The binder, a nanobody, covers a patch of an NlpC/P60 domain-containing protein where loops, strands and helices bring aromatic, aliphatic and charged side chains together. Nothing here is measured in a laboratory: structures and binding effects alike are computed predictions.

Target sequence: MNINDYTGLPYDFRRRNCWHHVRNVRADAGLPTPMFDVTSPTAIDSAFDDGHANPKGLTRAFHPQNFDAVLLGVKHRGRIVWHAGVYYEGMVSHCELASRQVRLDSLEDLKDTYSEIEFWR

Starting nanobody: QVQLQESGGGLVQAGGSLRLSCAASGSDFIIDIMGWYRQAPGKQRELVAHSIIGLPPDYADSVKGRFTISRDNAKNTVYLQMNSLKPEDTAVYYCNAIRVGDGGRFDEYWGQGTQVTVSS

Modelled complex:
């Protein structure tokens, strides 16, 4: 598989939000990833909070490995707002609402924006 | 501060139509996401439709083909045209607006709600 093949695919709340993208990439790599039921863009954030405390099917890792789920957090209004992507060779493939598409950004650059970074496999 | 005001609700016979409006005030910017949720008594609030700038509208399956969301970006106003109304559409309809900030942050705003009642 080529991680660049996902770049530019359009954001879609029901079919390609950030977590759907994580699931799609990991499924193409043969890795299971839990599904969250969400009903709004902000409910995606709440689903991460619920899954973060006890994410079934994934194990926390403290250094990245290719195809890890990457949770990207930023403090906003007294809580952490989570975004998600897939780690690959120093990069993160993530479907971002703000850009309306899948991006491939370096993890080091993302650390300028996100203060909380977690790897899950 | 963004404030949302819904209008256009009311009582209508089954098969009838209503047009909801929601105007956002207190914003110098176009709001990325505007949409409609509804909540019937004893039920959870559910997404009806939303409009994301740059993407096609999204609809709940139960309203596809009957409801149309549209927006006037110059007025930061979203509309919901509701046709072929059914008693099952009876609910309080809430306007929702989401500003997408830097780093994937969200600011979410809700209206007070407008009652839609569809009689048989």
């Amino acid at each position: 598989m080529n991680i660049n093949d996902y770049t530019g695919l359009p954001y879609d709340f029901r079919r390609r939000n950030c977590w759907h993208h994580v699931r799609n990439v990991r499924a193409d790599a043969g890795l299971p990833t839990p599904m969250f039921d969400v009903t709004s863009p902000t409910a995606i954030d709440s689903a991460f909070d619920d899954g973060h405390a006890n994410p079934k099917g994934l194990t926390r890792a403290f250094h990245p490995q290719n195809f890890d789920a990457v949770l990207l957090g930023v403090k906003h209004r007294g809580r952490i707002v989570w975004h998600a992507g897939v780690y690959y060779e120093g990069m993160v493939s993530h479907c971002e609402l703000a850009s309306r598409q899948v991006r491939l950004d370096s993890l080091e650059d993302l650390k300028d924006t996100y203060s909380e970074i977690e790897f899950w496999r | 501060q963004v404030q949302l005001q819904e209008s256009g609700g009311g009582l209508v016979q089954a098969g009838g139509s209503l047009r909801l409006s929601c105007a956002a005030s207190g914003s110098d910017f176009i709001i990325d996401i505007m949409g409609w949720y509804r909540q019937a008594p004893g039920k959870q609030r559910e997404l009806v439709a939303h409009s994301i700038i740059g993407l096609p509208p999204d609809y709940a399956d139960s309203v596809k083909g009957r409801f149309t969301i549209s927006r006037d970006n110059a007025k930061n106003t979203v509309y919901l045209q509701m046709n072929s109304l059914k008693p099952e559409d009876t609910a309080v309809y809430y306007c929702n607006a989401i500003r997408v900030g830097d780093g994937g942050r969200f600011d979410e705003y809700w209206g007070q709600g407008t009652q839609v009642t569809v009689s048989s």

Numbering runs sequentially along each chain, without an antibody scheme, and residues are the binder's unless labelled as the target's. Each mutant is built from and compared with the current lead, initially the starting nanobody.

## Position 33

Q: I33 in CDR1 rests against target P41. What does I33V do?

A: It is predicted to be helpful and becomes the current lead. V33 touches target L97 instead, so the smaller side chain may settle more easily into this nonpolar area.

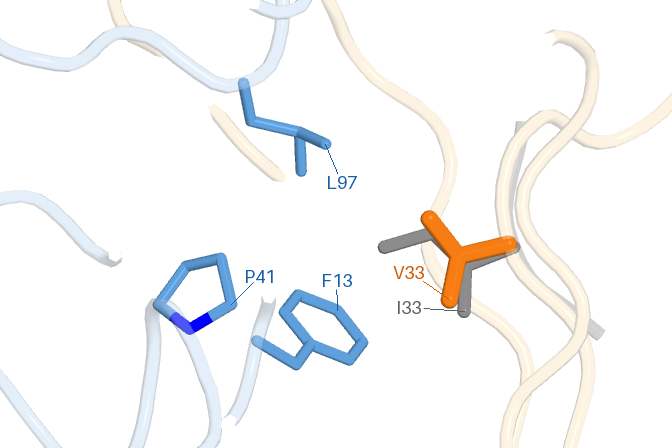
I33V near target F13, P41 and L97, with the old side chain gray, the new one orange and target residues blue. In every panel, a dashed line is a polar contact in that particular model; the discussion ignores those that don't recur across predictions.

## Position 102

Q: D102 in CDR3 has no lasting contact with the target. How does D102P fare?

A: Predicted affinity decreases. Proline makes no lasting contact either, so contacts do not explain the loss.

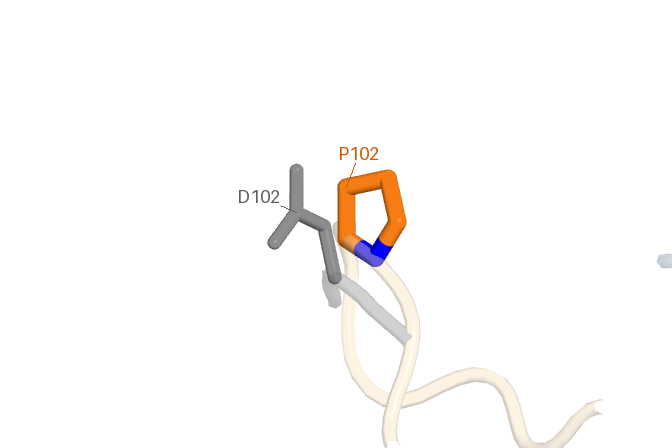
D102P, with no target residue near enough to draw.

## Position 32

Q: D32 in CDR1 forms a salt bridge with target R100. What happens with D32G?

A: Predicted affinity decreases sharply, and the binder cannot be placed reliably. Losing the acid that pairs with this arginine is the likely cause.

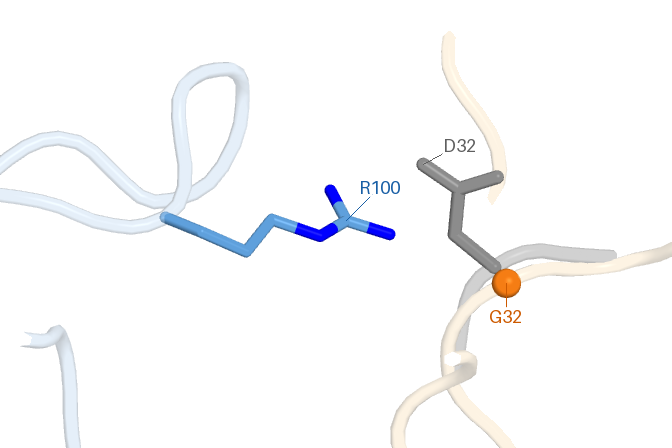
D32G laid onto the earlier design's pose, beside target R100.

## Position 55

Q: L55 in CDR2 lies against target Y11 and R100. What is the effect of L55M?

A: It is predicted to be harmful, leaving the binding arrangement uncertain. Branched leucine may fit here better than flexible methionine.

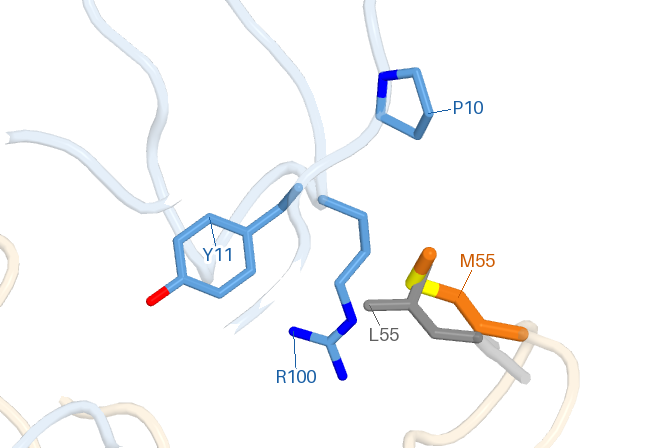
L55M near target P10, Y11 and R100.

## Position 58

Q: D58 in CDR2 touches target R14 and forms a salt bridge with target R15, close to the like-charged target D12. What follows from D58N?

A: A large decrease in predicted affinity, with no dependable placement. Asparagine keeps the shape but lacks the charge, suggesting that attraction to the arginines outweighs repulsion from the nearby acid.

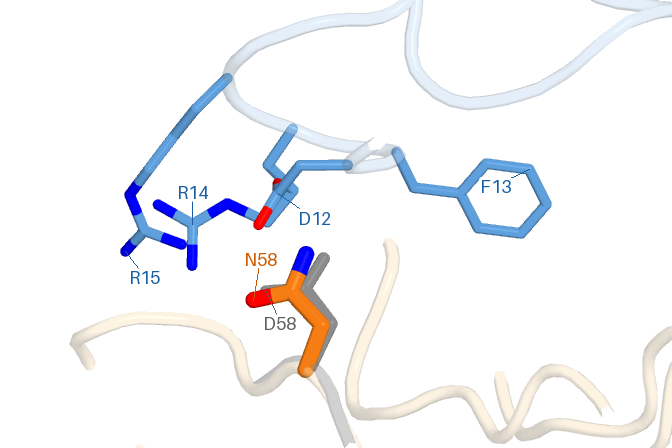
D58N laid onto the earlier design's pose, near target D12, F13, R14 and R15.

## Position 53

Q: I53 in CDR2 hydrogen-bonds through its backbone to target R100. What does I53Q change?

A: It is predicted to be harmless, with no clear gain, and is not kept. Q53 makes the same backbone bond, which probably explains the tolerance, although F106 loses its bond to target H76.

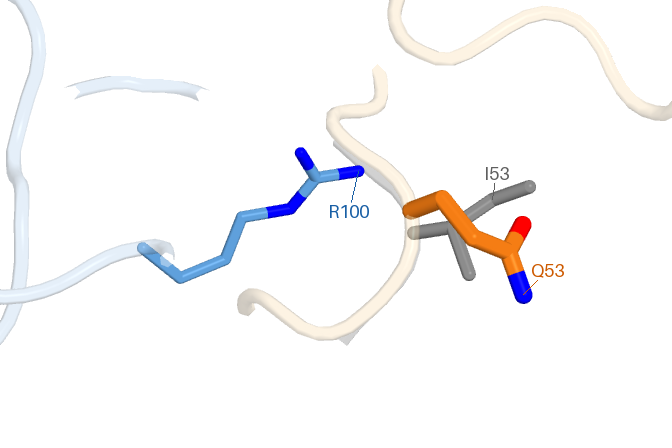
I53Q beside target R100.

## Positions 32, 59 and 105

Q: D32 pairs with target R100, Y59 in CDR2 grazes target R14, and R105 in CDR3 rests on target V74 and H76. How does D32F/Y59N/R105K perform?

A: Predicted affinity decreases, and no reliable complex emerges. Removing the acid at 32 is again a plausible cause, but the substitutions cannot be separated.

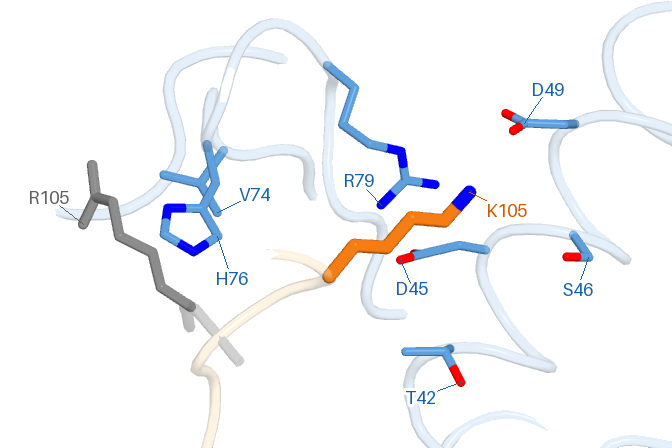
R105K laid onto the earlier design's pose, near target T42, D45, V74, H76 and R79.

## Positions 28, 58 and 105

Q: D28 in CDR1 has no stable contact, D58 engages target R14 and R15, and R105 touches target V74 and H76. What about D28I/D58Y/R105P?

A: The combination is predicted to be very harmful, and its placement is uncertain. Losing the charge at 58 could be enough, though proline may also strain CDR3.

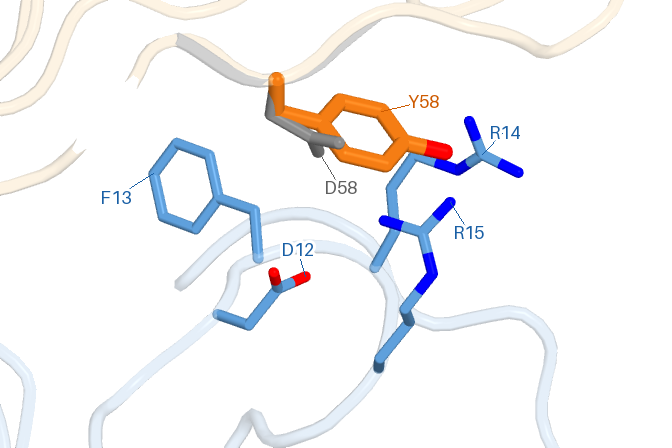
D58Y laid onto the earlier design's pose, near target D12, F13, R14 and R15.

## Position 52

Q: I52 in CDR2 sits among target Y11, F13 and L97. What comes of I52F?

A: Predicted affinity decreases steeply, with no trustworthy binding geometry. Phenylalanine is also hydrophobic, but its ring is probably too bulky here.

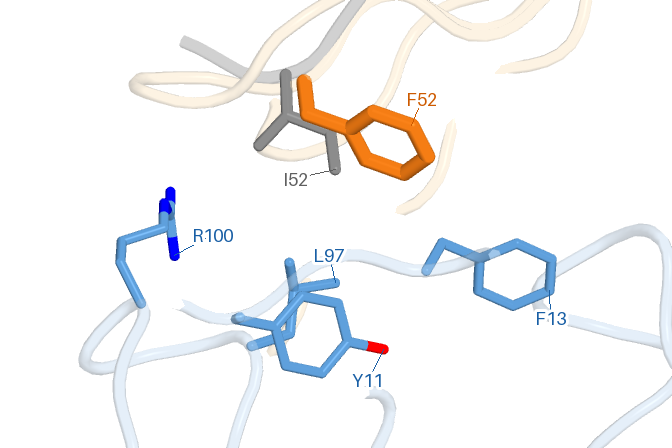
I52F near target Y11, F13, L97 and R100.

## Positions 104, 105 and 106

Q: In CDR3, G104 brushes target V74, V81, T113 and Y114, and R105 touches target V74 and H76. F106 contacts target L97 and bonds through its backbone to target H76. What does G104D/R105A/F106Y do?

A: Predicted affinity increases greatly, making this the current lead. D104 hydrogen-bonds to the backbone of target L97 and A98, despite lying against the acidic target E96. A105 still touches target H76. Y106 keeps the backbone bond, nestles against target T42, D45 and V81, and hydrogen-bonds to target D45 and R79. The added polar bonds plausibly help, though this mutant isolates no single substitution.

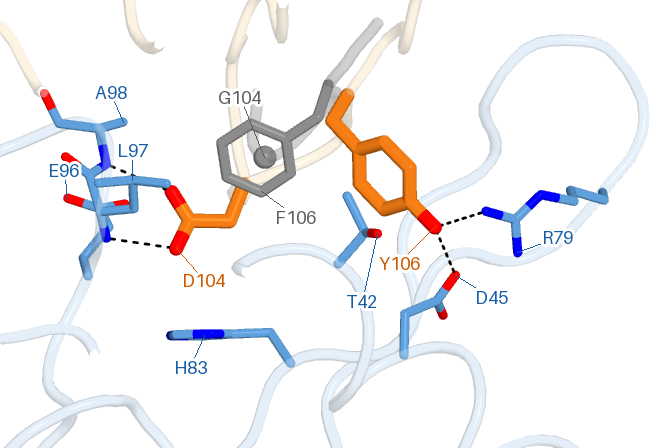
F106Y and G104D near target T42, D45, R79, H83, E96, L97 and A98.

## Position 58 again

Q: D58 now makes its salt bridge with target R14. How does D58V compare?

A: It is predicted to be strongly harmful. Valine only skims target D12 and R14, and framework Y37 loses contact with target S40. As with asparagine, the missing charge is the likely reason.

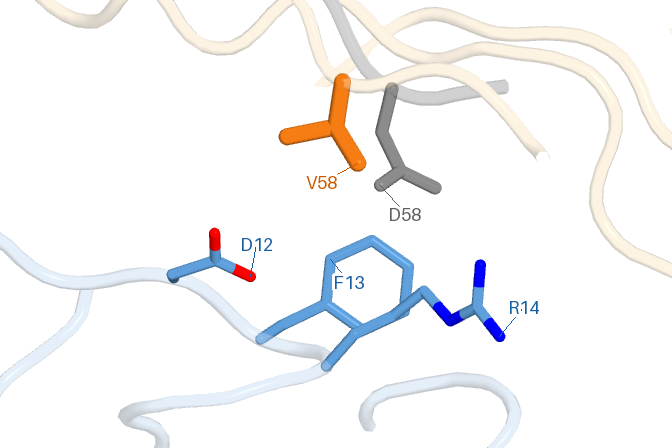
D58V near target D12, F13 and R14.

## Positions 32, 103 and 106

Q: D32 pairs with target R100, G103 bonds through its backbone to target Y114, and Y106 bonds to target D45 and R79. What happens with D32Q/G103L/Y106F?

A: Predicted affinity decreases greatly, and the binder sits differently. Q32 meets target L97, L103 reaches target W19, F36, F48 and W82, and F106 moves to target F13 and R14. These largely nonpolar contacts apparently cannot replace the lost polar ones, though no single substitution can be blamed.

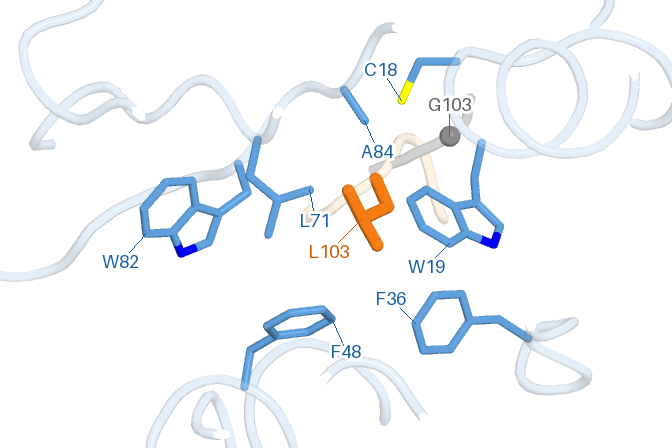
G103L, with the old binder laid onto the new pose, near target W19, F36, F48 and W82.

## Position 104

Q: D104 touches target E96 and bonds to the backbone of target L97 and A98. What is the result of D104Q?

A: A large decrease in predicted affinity. Q104 lies against target H83 and E96 without those bonds, and Y106 loses its bond to target D45. Glutamine removes the like-charge pairing but is probably too long to fit as aspartate does.

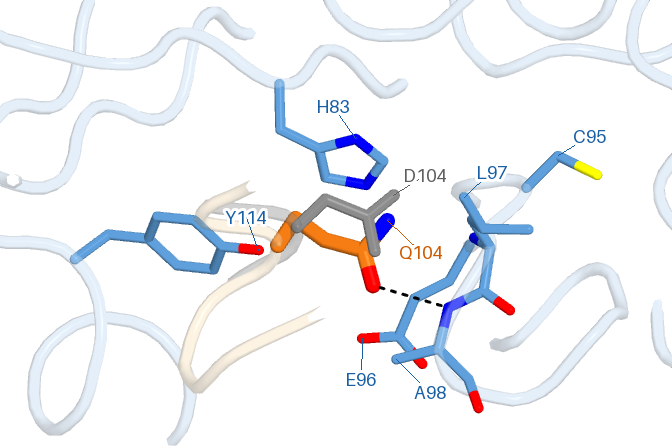
D104Q near target H83, C95, E96, L97, A98 and Y114.

## Positions 58, 103 and 106

Q: D58 pairs with target R14, G103 bonds to target Y114, and Y106 bonds to target D45 and R79 beside target T42 and V81. How does D58E/G103N/Y106R fare?

A: It is predicted to be very harmful. E58 keeps the salt bridge, though near target D12, and N103 keeps the backbone bond. R106 pairs with target D45 and bonds to the backbone of target W82, but the ring's packing is gone. That may be costly, though the substitutions' separate effects are unknown.

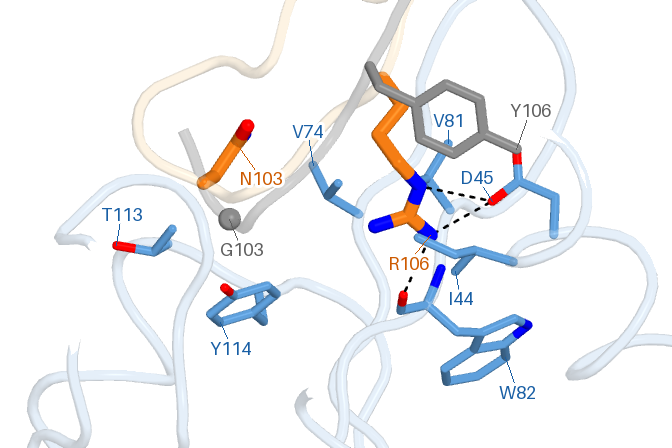
Y106R and G103N near target D45, V74, V81, W82, T113 and Y114.

## Positions 28, 101 and 102

Q: D28 has no lasting contact, while in CDR3, G101 grazes target A98 and D102 grazes target V74 and T113. What does D28S/G101Y/D102P bring?

A: Predicted affinity increases, and this becomes the current lead. Y101 rests against target H76, while S28 and P102 add no contacts. The new ring may help, but it is not tested alone. D102P by itself was predicted to be harmful earlier, so its effect may depend on context.

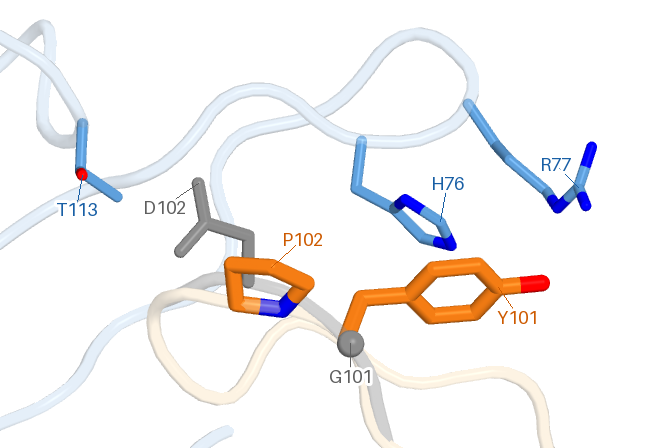
G101Y and D102P near target H76, R77 and T113.

## Position 104 again

Q: D104 touches target H83, E96 and L97 and bonds to the backbone of target L97 and A98. What does D104S do?

A: It is predicted to be harmful. Serine touches only target H83, and G103 loses its bond to target Y114. Like glutamine, serine misses the backbone bonds, suggesting that aspartate's reach and carboxylate matter.

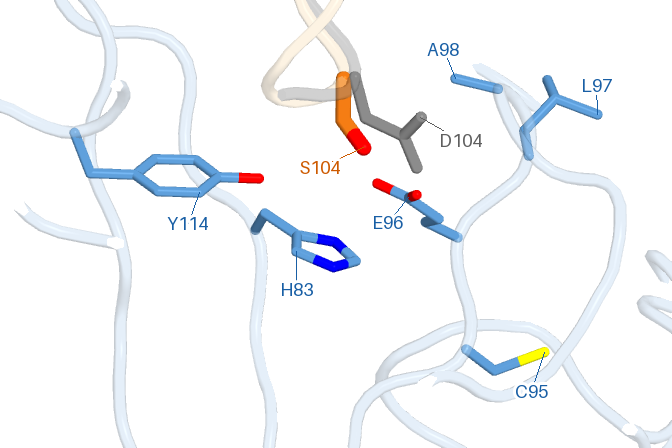
D104S near target H83, C95, E96, L97, A98 and Y114.

## The final design

The best design carries D28S/I33V/G101Y/D102P/G104D/R105A/F106Y. Its predicted affinity is far above that of the start, and its interface is modelled with confidence.

Final nanobody: QVQLQESGGGLVQAGGSLRLSCAASGSSFIIDVMGWYRQAPGKQRELVAHSIIGLPPDYADSVKGRFTISRDNAKNTVYLQMNSLKPEDTAVYYCNAIRVYPGDAYDEYWGQGTQVTVSS

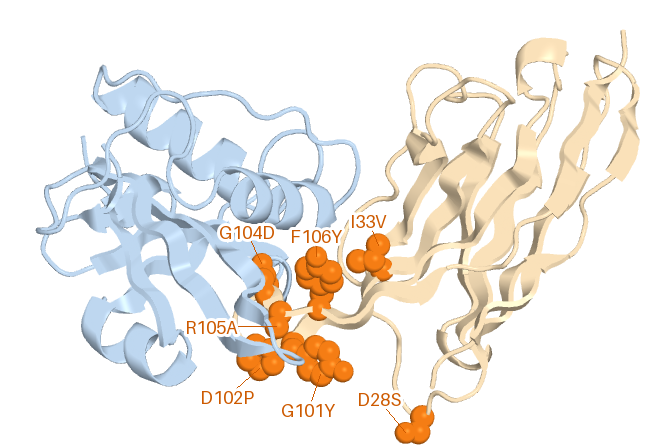
The final complex, with the target pale blue, the binder pale orange and side chains that differ from the start as orange spheres.

## What this target wants

The predictions favor aspartates at 32 and 58, facing target R100 and R14, and at 104, where the side chain bonds to the backbone of target L97 and A98. Near target Y11, F13 and L97 they favor branched aliphatic residues: valine at 33, isoleucine at 52 and leucine at 55. Position 53 bonds through its backbone and tolerates glutamine.

Tyrosines at 101 and 106, with glycine at 103 and alanine at 105, also belong to the favored design, though these positions are only varied in combinations. Y106 offers both a ring for packing and a hydroxyl for target D45 and R79. D107 pairs with target R77 and E108 bonds to target T42, but neither is varied.

The predictions argue against neutralizing the acids at 32, 58 or 104, placing a bulky ring at 52, or using methionine at 55.